# Mutating a minibinder against HypA

The target is hydrogenase maturation factor HypA from a Planctomycetota bacterium.

Target sequence: MHELAIAEAVIEQVQRELNRAGQRGRVHRVELSIGRLSGVNCDSLRFAFDLLAPGTIVEGAALHINQPAATCVCSACGKRTAIEELVVACPACASEEISIEGGRDLLLQSVDVEGPCESSPPRKS

Starting binder sequence: QSLLQLLLEALANADIPFNDYFWNGVLYAYQLLKALGYSDKEIEEFKKAVRKKIKKYRKIIKEYKKYFKFKAKVQ

Structures and outcomes here are computed rather than measured, with each effect reflecting how a model rates the predicted interface.

## F18S

What happens when the binder's loop residue F18, which rests against target M1 and L4, becomes serine?

The variant is predicted to bind worse, so the starting design remains the baseline. S18 makes no lasting contact, probably being too small and polar for this hydrophobic patch.

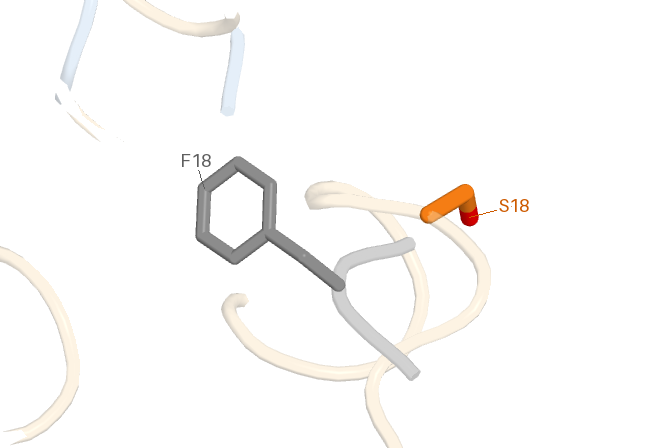
F18S, with the old binder overlaid on the new pose: old side chain gray, new orange, and no target residue (otherwise blue) near enough to draw. Each close-up shows one of several predicted models, with close polar atoms joined by dashes; some don't hold up in repeat predictions, and the text doesn't count them.

## K65E, F68P and K71V

Binder K65, on helix 3, forms a salt bridge with target E12; in the following loop, F68 touches target H2, A5 and I6, and K71 pairs backbones with target L108. How does mutating all three fare?

Affinity is expected to fall. E65 disengages, P68 only grazes target L106, and V71 loses the backbone bond. Target E8 and E12 may repel the glutamate, while proline may distort the loop.

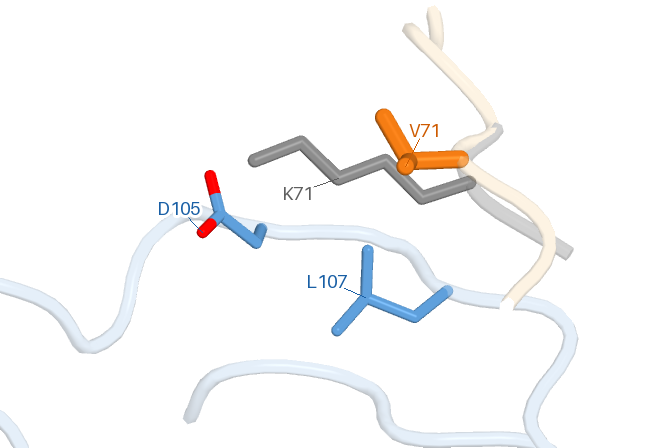
K71V beside target D105 and L107.

## W23V, K62E and K71I

On binder helix 2, W23 nestles among target M1, L4, F47, A48 and L51. What if it changes along with K62, which pairs with target E8, and K71, which touches target L107?

Binding is far less likely, by the model, which cannot place the binder reliably. Lost aromatic bulk and a reversed charge beside target E8 are plausible causes.

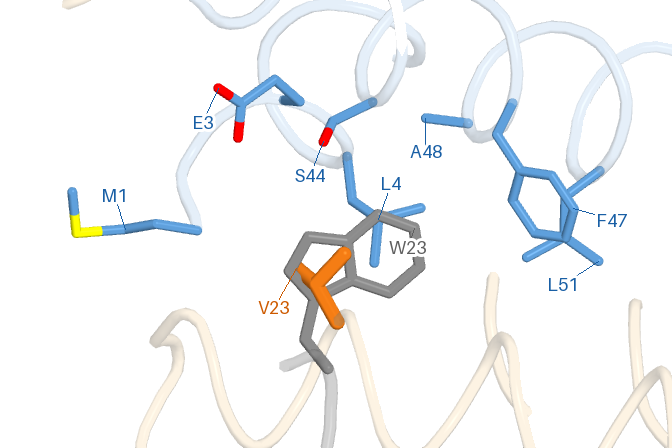
W23V among target M1, L4, F47, A48 and L51.

## F18K, N19Q and A72M

In the binder's loops, F18 touches target M1 and L4, N19 brushes that methionine, and A72 meets target Q13 and E17. What do these replacements do?

Together they are predicted to be harmful. The pose is uncertain, so contacts cannot explain the result.

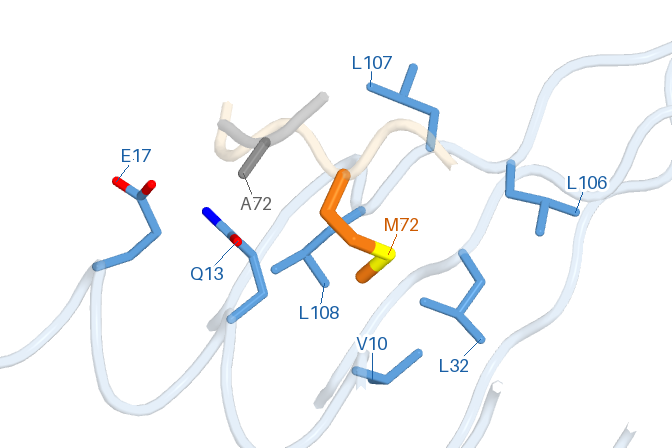
A72M overlaid on the earlier pose, near target V10, Q13, E17 and L106.

## W23S, I54L and F70M

Binder W23 fills the patch around target F47, I54 on helix 3 grazes target L4 and L52, and loop residue F70 lies against target V10 and L106 to L108. Does changing them matter?

The variant is predicted to bind worse, with no dependable pose. Losing the large ring at 23 is a reasonable suspect, though it is not isolated here.

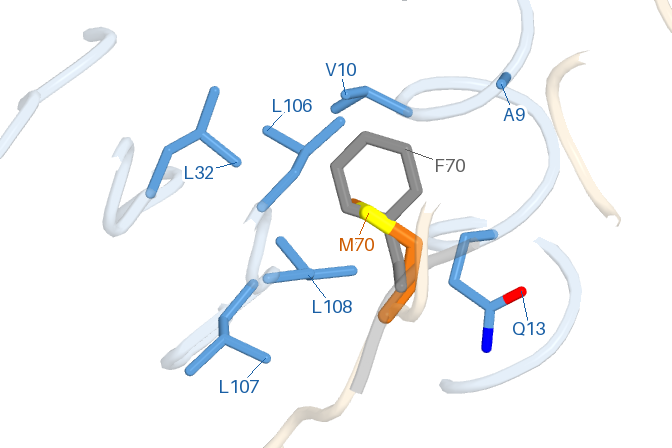
F70M near target V10, L106, L107 and L108.

## A72L

What if the binder's small loop residue A72, beside target Q13 and E17, grows into leucine?

This mutation is expected to enhance affinity and joins the baseline. L72 reaches target A9, V10, Q13, L106 and L107, while binder F70 shifts toward target A5 and I6. Leucine likely fills hydrophobic space between the target's helix and strand.

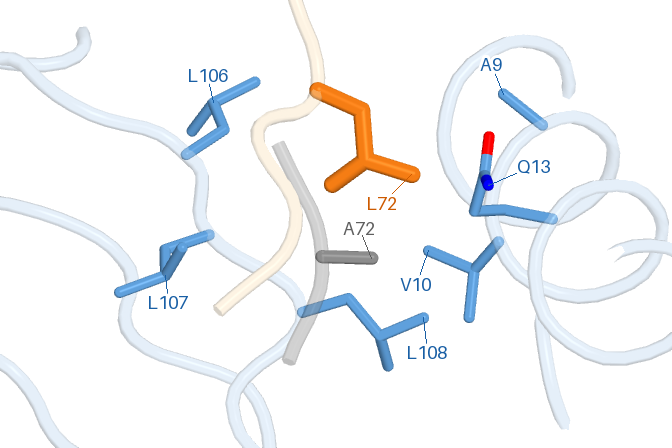
A72L, with the old binder overlaid on the new pose, among target A9, V10, Q13 and L106 to L108.

## D20F, V26D and K71M

On helix 2, binder D20 hydrogen-bonds to the backbone of target M1, and V26 touches target F47; K71 now just brushes target L106. What follows from replacing them?

Predicted binding is much worse, and the binder's placement is unclear. Putting a charged aspartate against target F47 may be costly, as may removing the hydrogen bond.

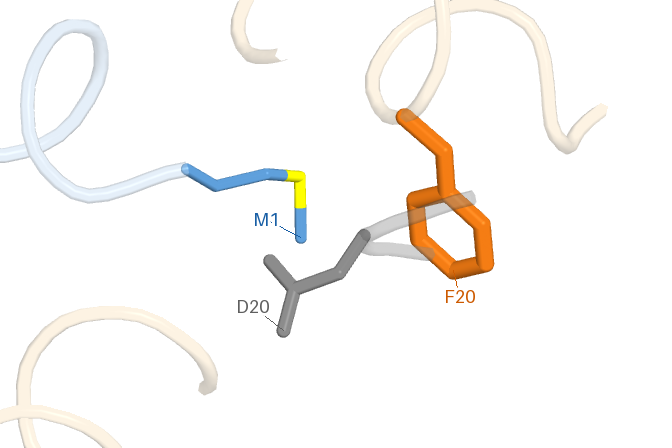
D20F overlaid on the earlier pose, beside target M1.

## L27Y, R51A and F68L

Binder L27, on helix 2, meets target S44 and F47; R51, on helix 3, bonds to the backbone of target D50 and L51; F68 covers target M1, H2 and A5. How does this combination fare?

It is less likely to bind, by the model. Y27 adds target D43, but A51 loses the hydrogen bonds and L68 retains only target A5. Those losses may outweigh the gain.

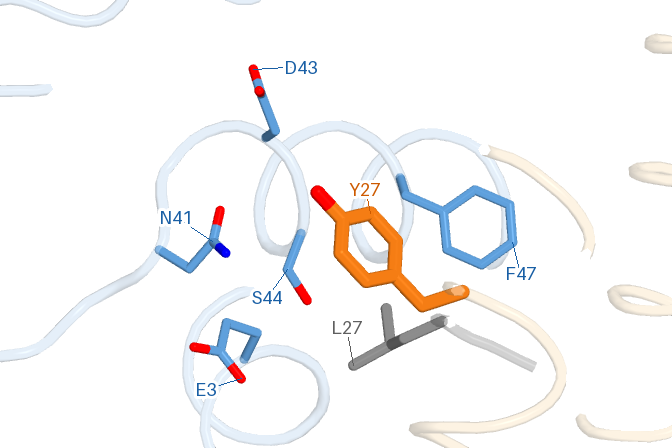
L27Y near target D43, S44 and F47.

## Y30M, F70M and K71N

Binder Y30, on helix 2, leans on target F47; F70 spans target H2, A5, I6, A9 and L106; K71 skims that leucine. What happens when all three change?

A large drop in affinity is expected. No trustworthy pose emerges, so blaming the lost aromatic rings remains a guess.

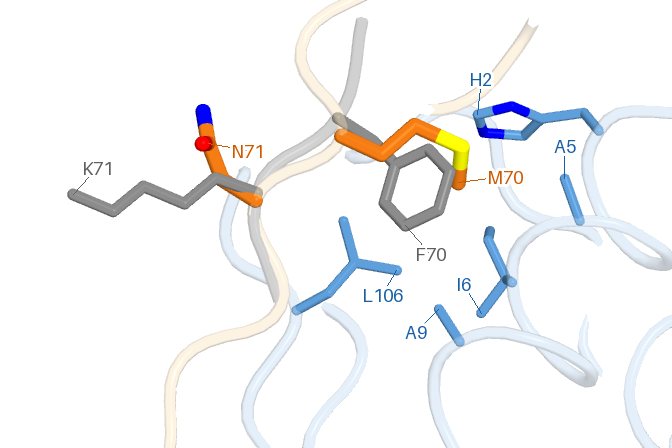
F70M and K71N near target H2, A5, I6, A9 and L106.

## F18I, R58Y and K62R

Binder F18 touches target M1. On helix 3, R58 forms a salt bridge with target E8 and bonds to the backbone of target L52, while K62 also meets that glutamate. What do these mutations bring?

The variant is predicted to bind far worse. I18 disengages, and Y58 touches target L52 without either polar bond. A new salt bridge from R62 to target E8 apparently cannot compensate.

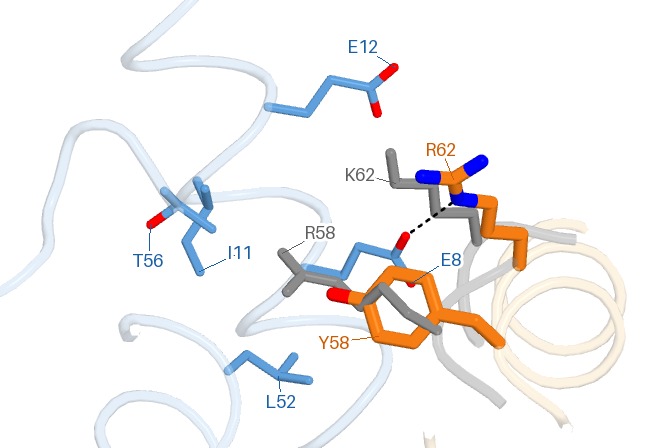
R58Y and K62R near target E8, E12 and L52.

## F18R

How does arginine compare with binder F18 against target M1?

The swap is predicted to be harmful. R18 finds no stable partner, echoing serine and suggesting that the ring's contact is useful in this baseline.

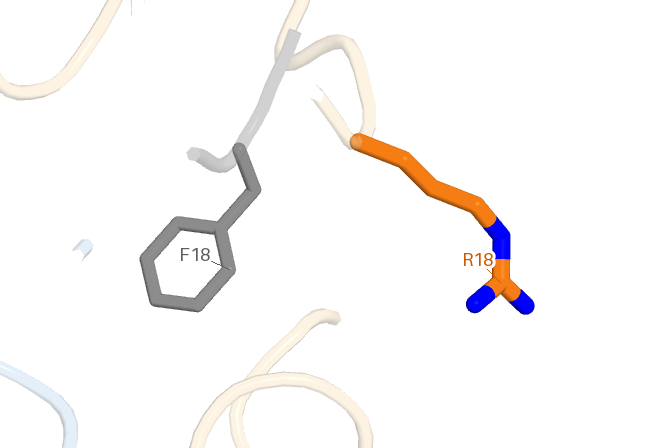
F18R, with the old binder overlaid on the new pose and no target residue near enough to draw.

## L27F, K65A and F68Q

Binder L27 touches target S44 and F47, K65 pairs with target E12, and F68 covers target M1, H2 and A5. What comes of changing them together?

The variant is predicted to bind better and becomes the baseline. F27 adds target D43, A65 sits against target E8 and A9 without a salt bridge, and Q68 meets target A5, I6 and A9. Aromatic packing beside target F47 may help, but no mutation can be credited alone.

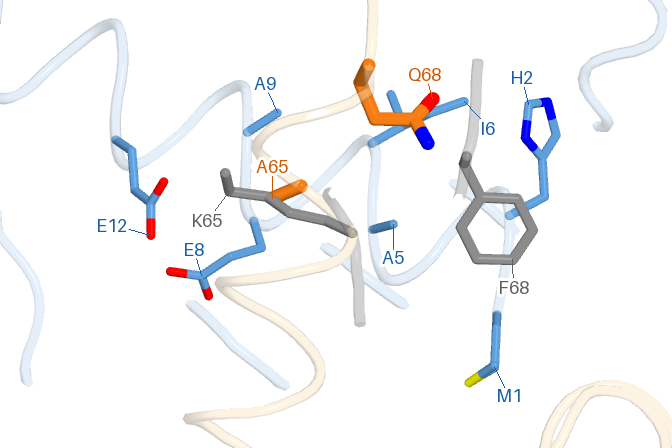
K65A and F68Q near target A5, I6, E8, A9 and E12.

## R51M, K62F and K73R

Binder R51 now forms a salt bridge with target D50, and K62 with target E8 and E12; loop residue K73 pairs backbones with target L108. What effect do these replacements have?

They are expected to reduce affinity. R73 keeps the backbone bond, while M51 and F62 touch the target without salt bridges. These acidic sites probably prefer positive partners.

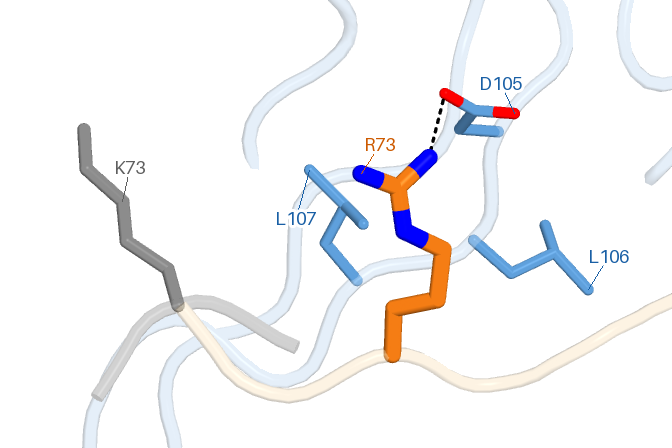
K73R, with the old binder overlaid on the new pose, beside target D105, L106 and L107.

## W23F, Y57N and Y67K

Binder W23 occupies its hydrophobic patch and now hydrogen-bonds to target S44, whereas Y57 and Y67 on helix 3 have no lasting contacts. What if all three are replaced?

Binding is more likely, by the model, and all three mutations enter the baseline. F23 fits against target L4, S44, F47 and A48, while N57 and K67 stay unengaged. Binder F18 lets go, and D20 switches to target H2. The smaller ring may fit better, though its effect is not isolated.

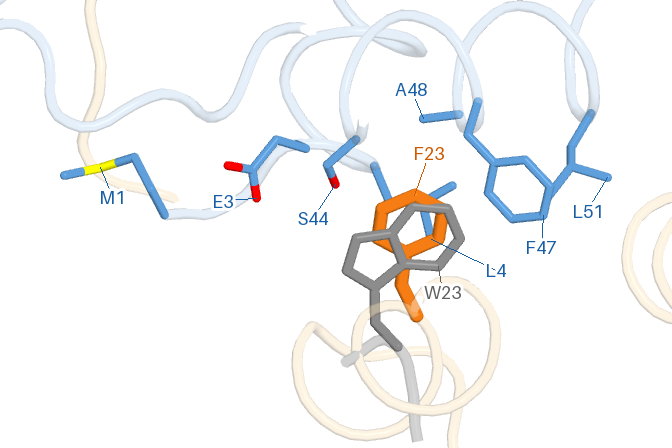
W23F among target M1, L4, S44, F47, A48 and L51.

## F18M, Y64Q and F70S

Binder F18 is now unengaged, Y64 on helix 3 touches target A5, and F70 meets target A5, I6, A9 and L106. What does removing these rings do?

It is predicted to be about neutral, and the baseline stays. M18 and Q64 only skim the target, and S70 loses contact. Perhaps binder L72, which also covers target A9 and L106, makes F70 dispensable.

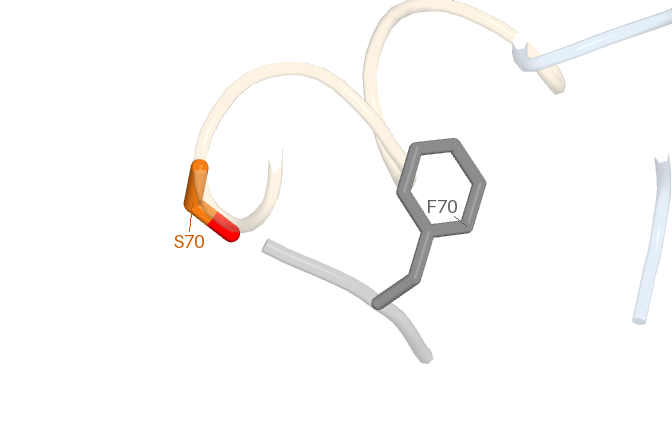
F70S, with the old binder overlaid on the new pose and no target residue near enough to draw.

## F23V

What if binder F23, set against target L4, S44, F47 and A48, becomes valine?

Worse binding is predicted. V23 reaches only target L4, suggesting that spanning this patch takes a larger side chain, such as phenylalanine or tryptophan.

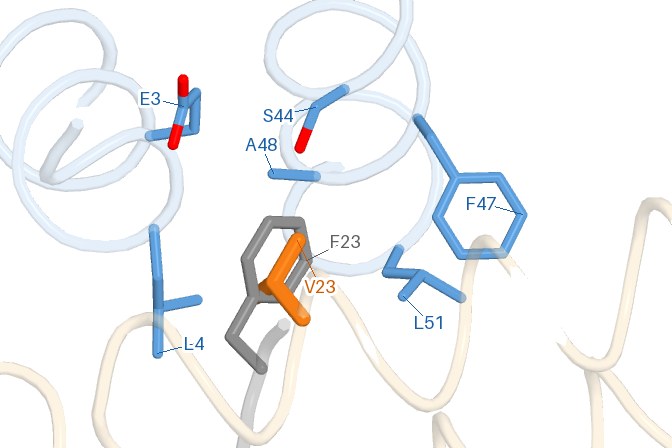
F23V among target L4, S44, F47 and A48.

## I54K, R58Q and K73E

Binder I54 rests on target L51 and L52, while R58 and K73 form salt bridges with target E8 and D105, respectively. How does altering their charges play out?

Affinity is expected to fall sharply. K54 retains only target L52, Q58 disengages, and E73 keeps its backbone bonds but loses the salt bridge. Broken charge pairing and a lysine beside leucines probably contribute.

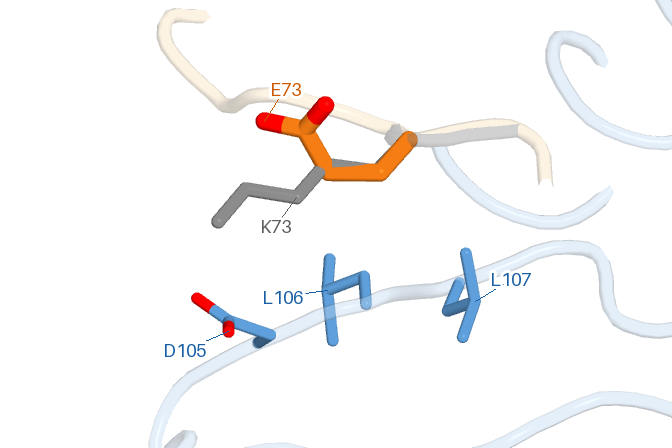
K73E beside target D105, L106 and L107.

## Y28E, E45K and Y64Q

Binder Y28 on helix 2 and E45 on helix 3 lack persistent target contacts, while Y64 touches target A5. Do these mutations shift the prediction?

They are predicted to be harmless but bring no clear gain, so the baseline stands. Q64 moves to target M1, and E28 and K45 remain off the interface, which may explain the indifference.

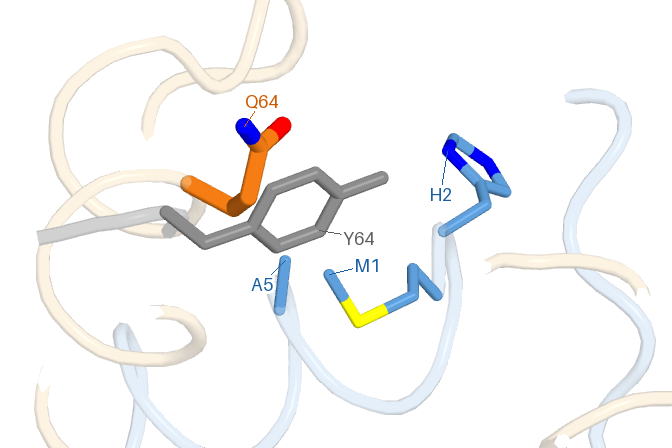
Y64Q near target M1, H2 and A5.

## The final design

The best design carries W23F, L27F, Y57N, K65A, Y67K, F68Q and A72L. It is predicted to bind far better than the start, with a confidently modelled interface.

Final sequence: QSLLQLLLEALANADIPFNDYFFNGVFYAYQLLKALGYSDKEIEEFKKAVRKKIKKNRKIIKEYAKKQKFKLKVQ

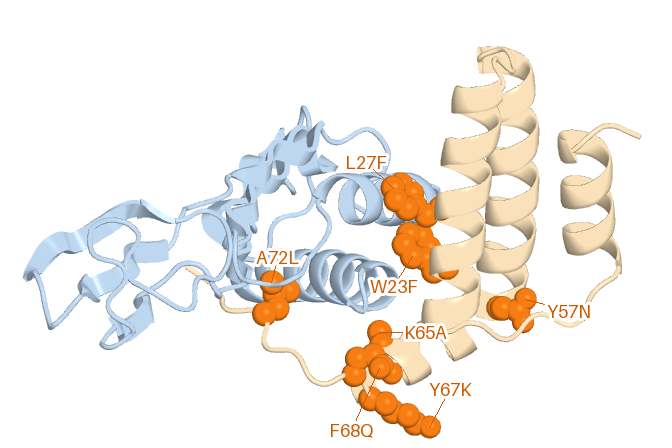
The final complex, with the target pale blue, the binder pale orange and side chains that differ from the start as orange spheres.

## What HypA wants from a binder

The predictions favor a hydrophobic face on binder helix 2 around target F47, with phenylalanine at 23 and 27 alongside V26 and Y30. They also favor leucine at binder position 72, between the target's helix and strand. Single mutations support the choices at 23 and 72 most directly.

Around these anchors, the favored design keeps positive side chains: binder K47 and R51 at target D50, R58 and K62 near target E8, and K73 at target D105. Binder I54 covers target L51 and L52, and the tail pairs backbones with target L106 and L108.

The predictions argue against small residues at binder position 23, and against replacing F18 while it touches the target. Less certainly, since these mutations come in groups, they discourage charges at 26 or 54, glutamate facing the target's acids, removing the arginines at 51 or 58, and proline at 68.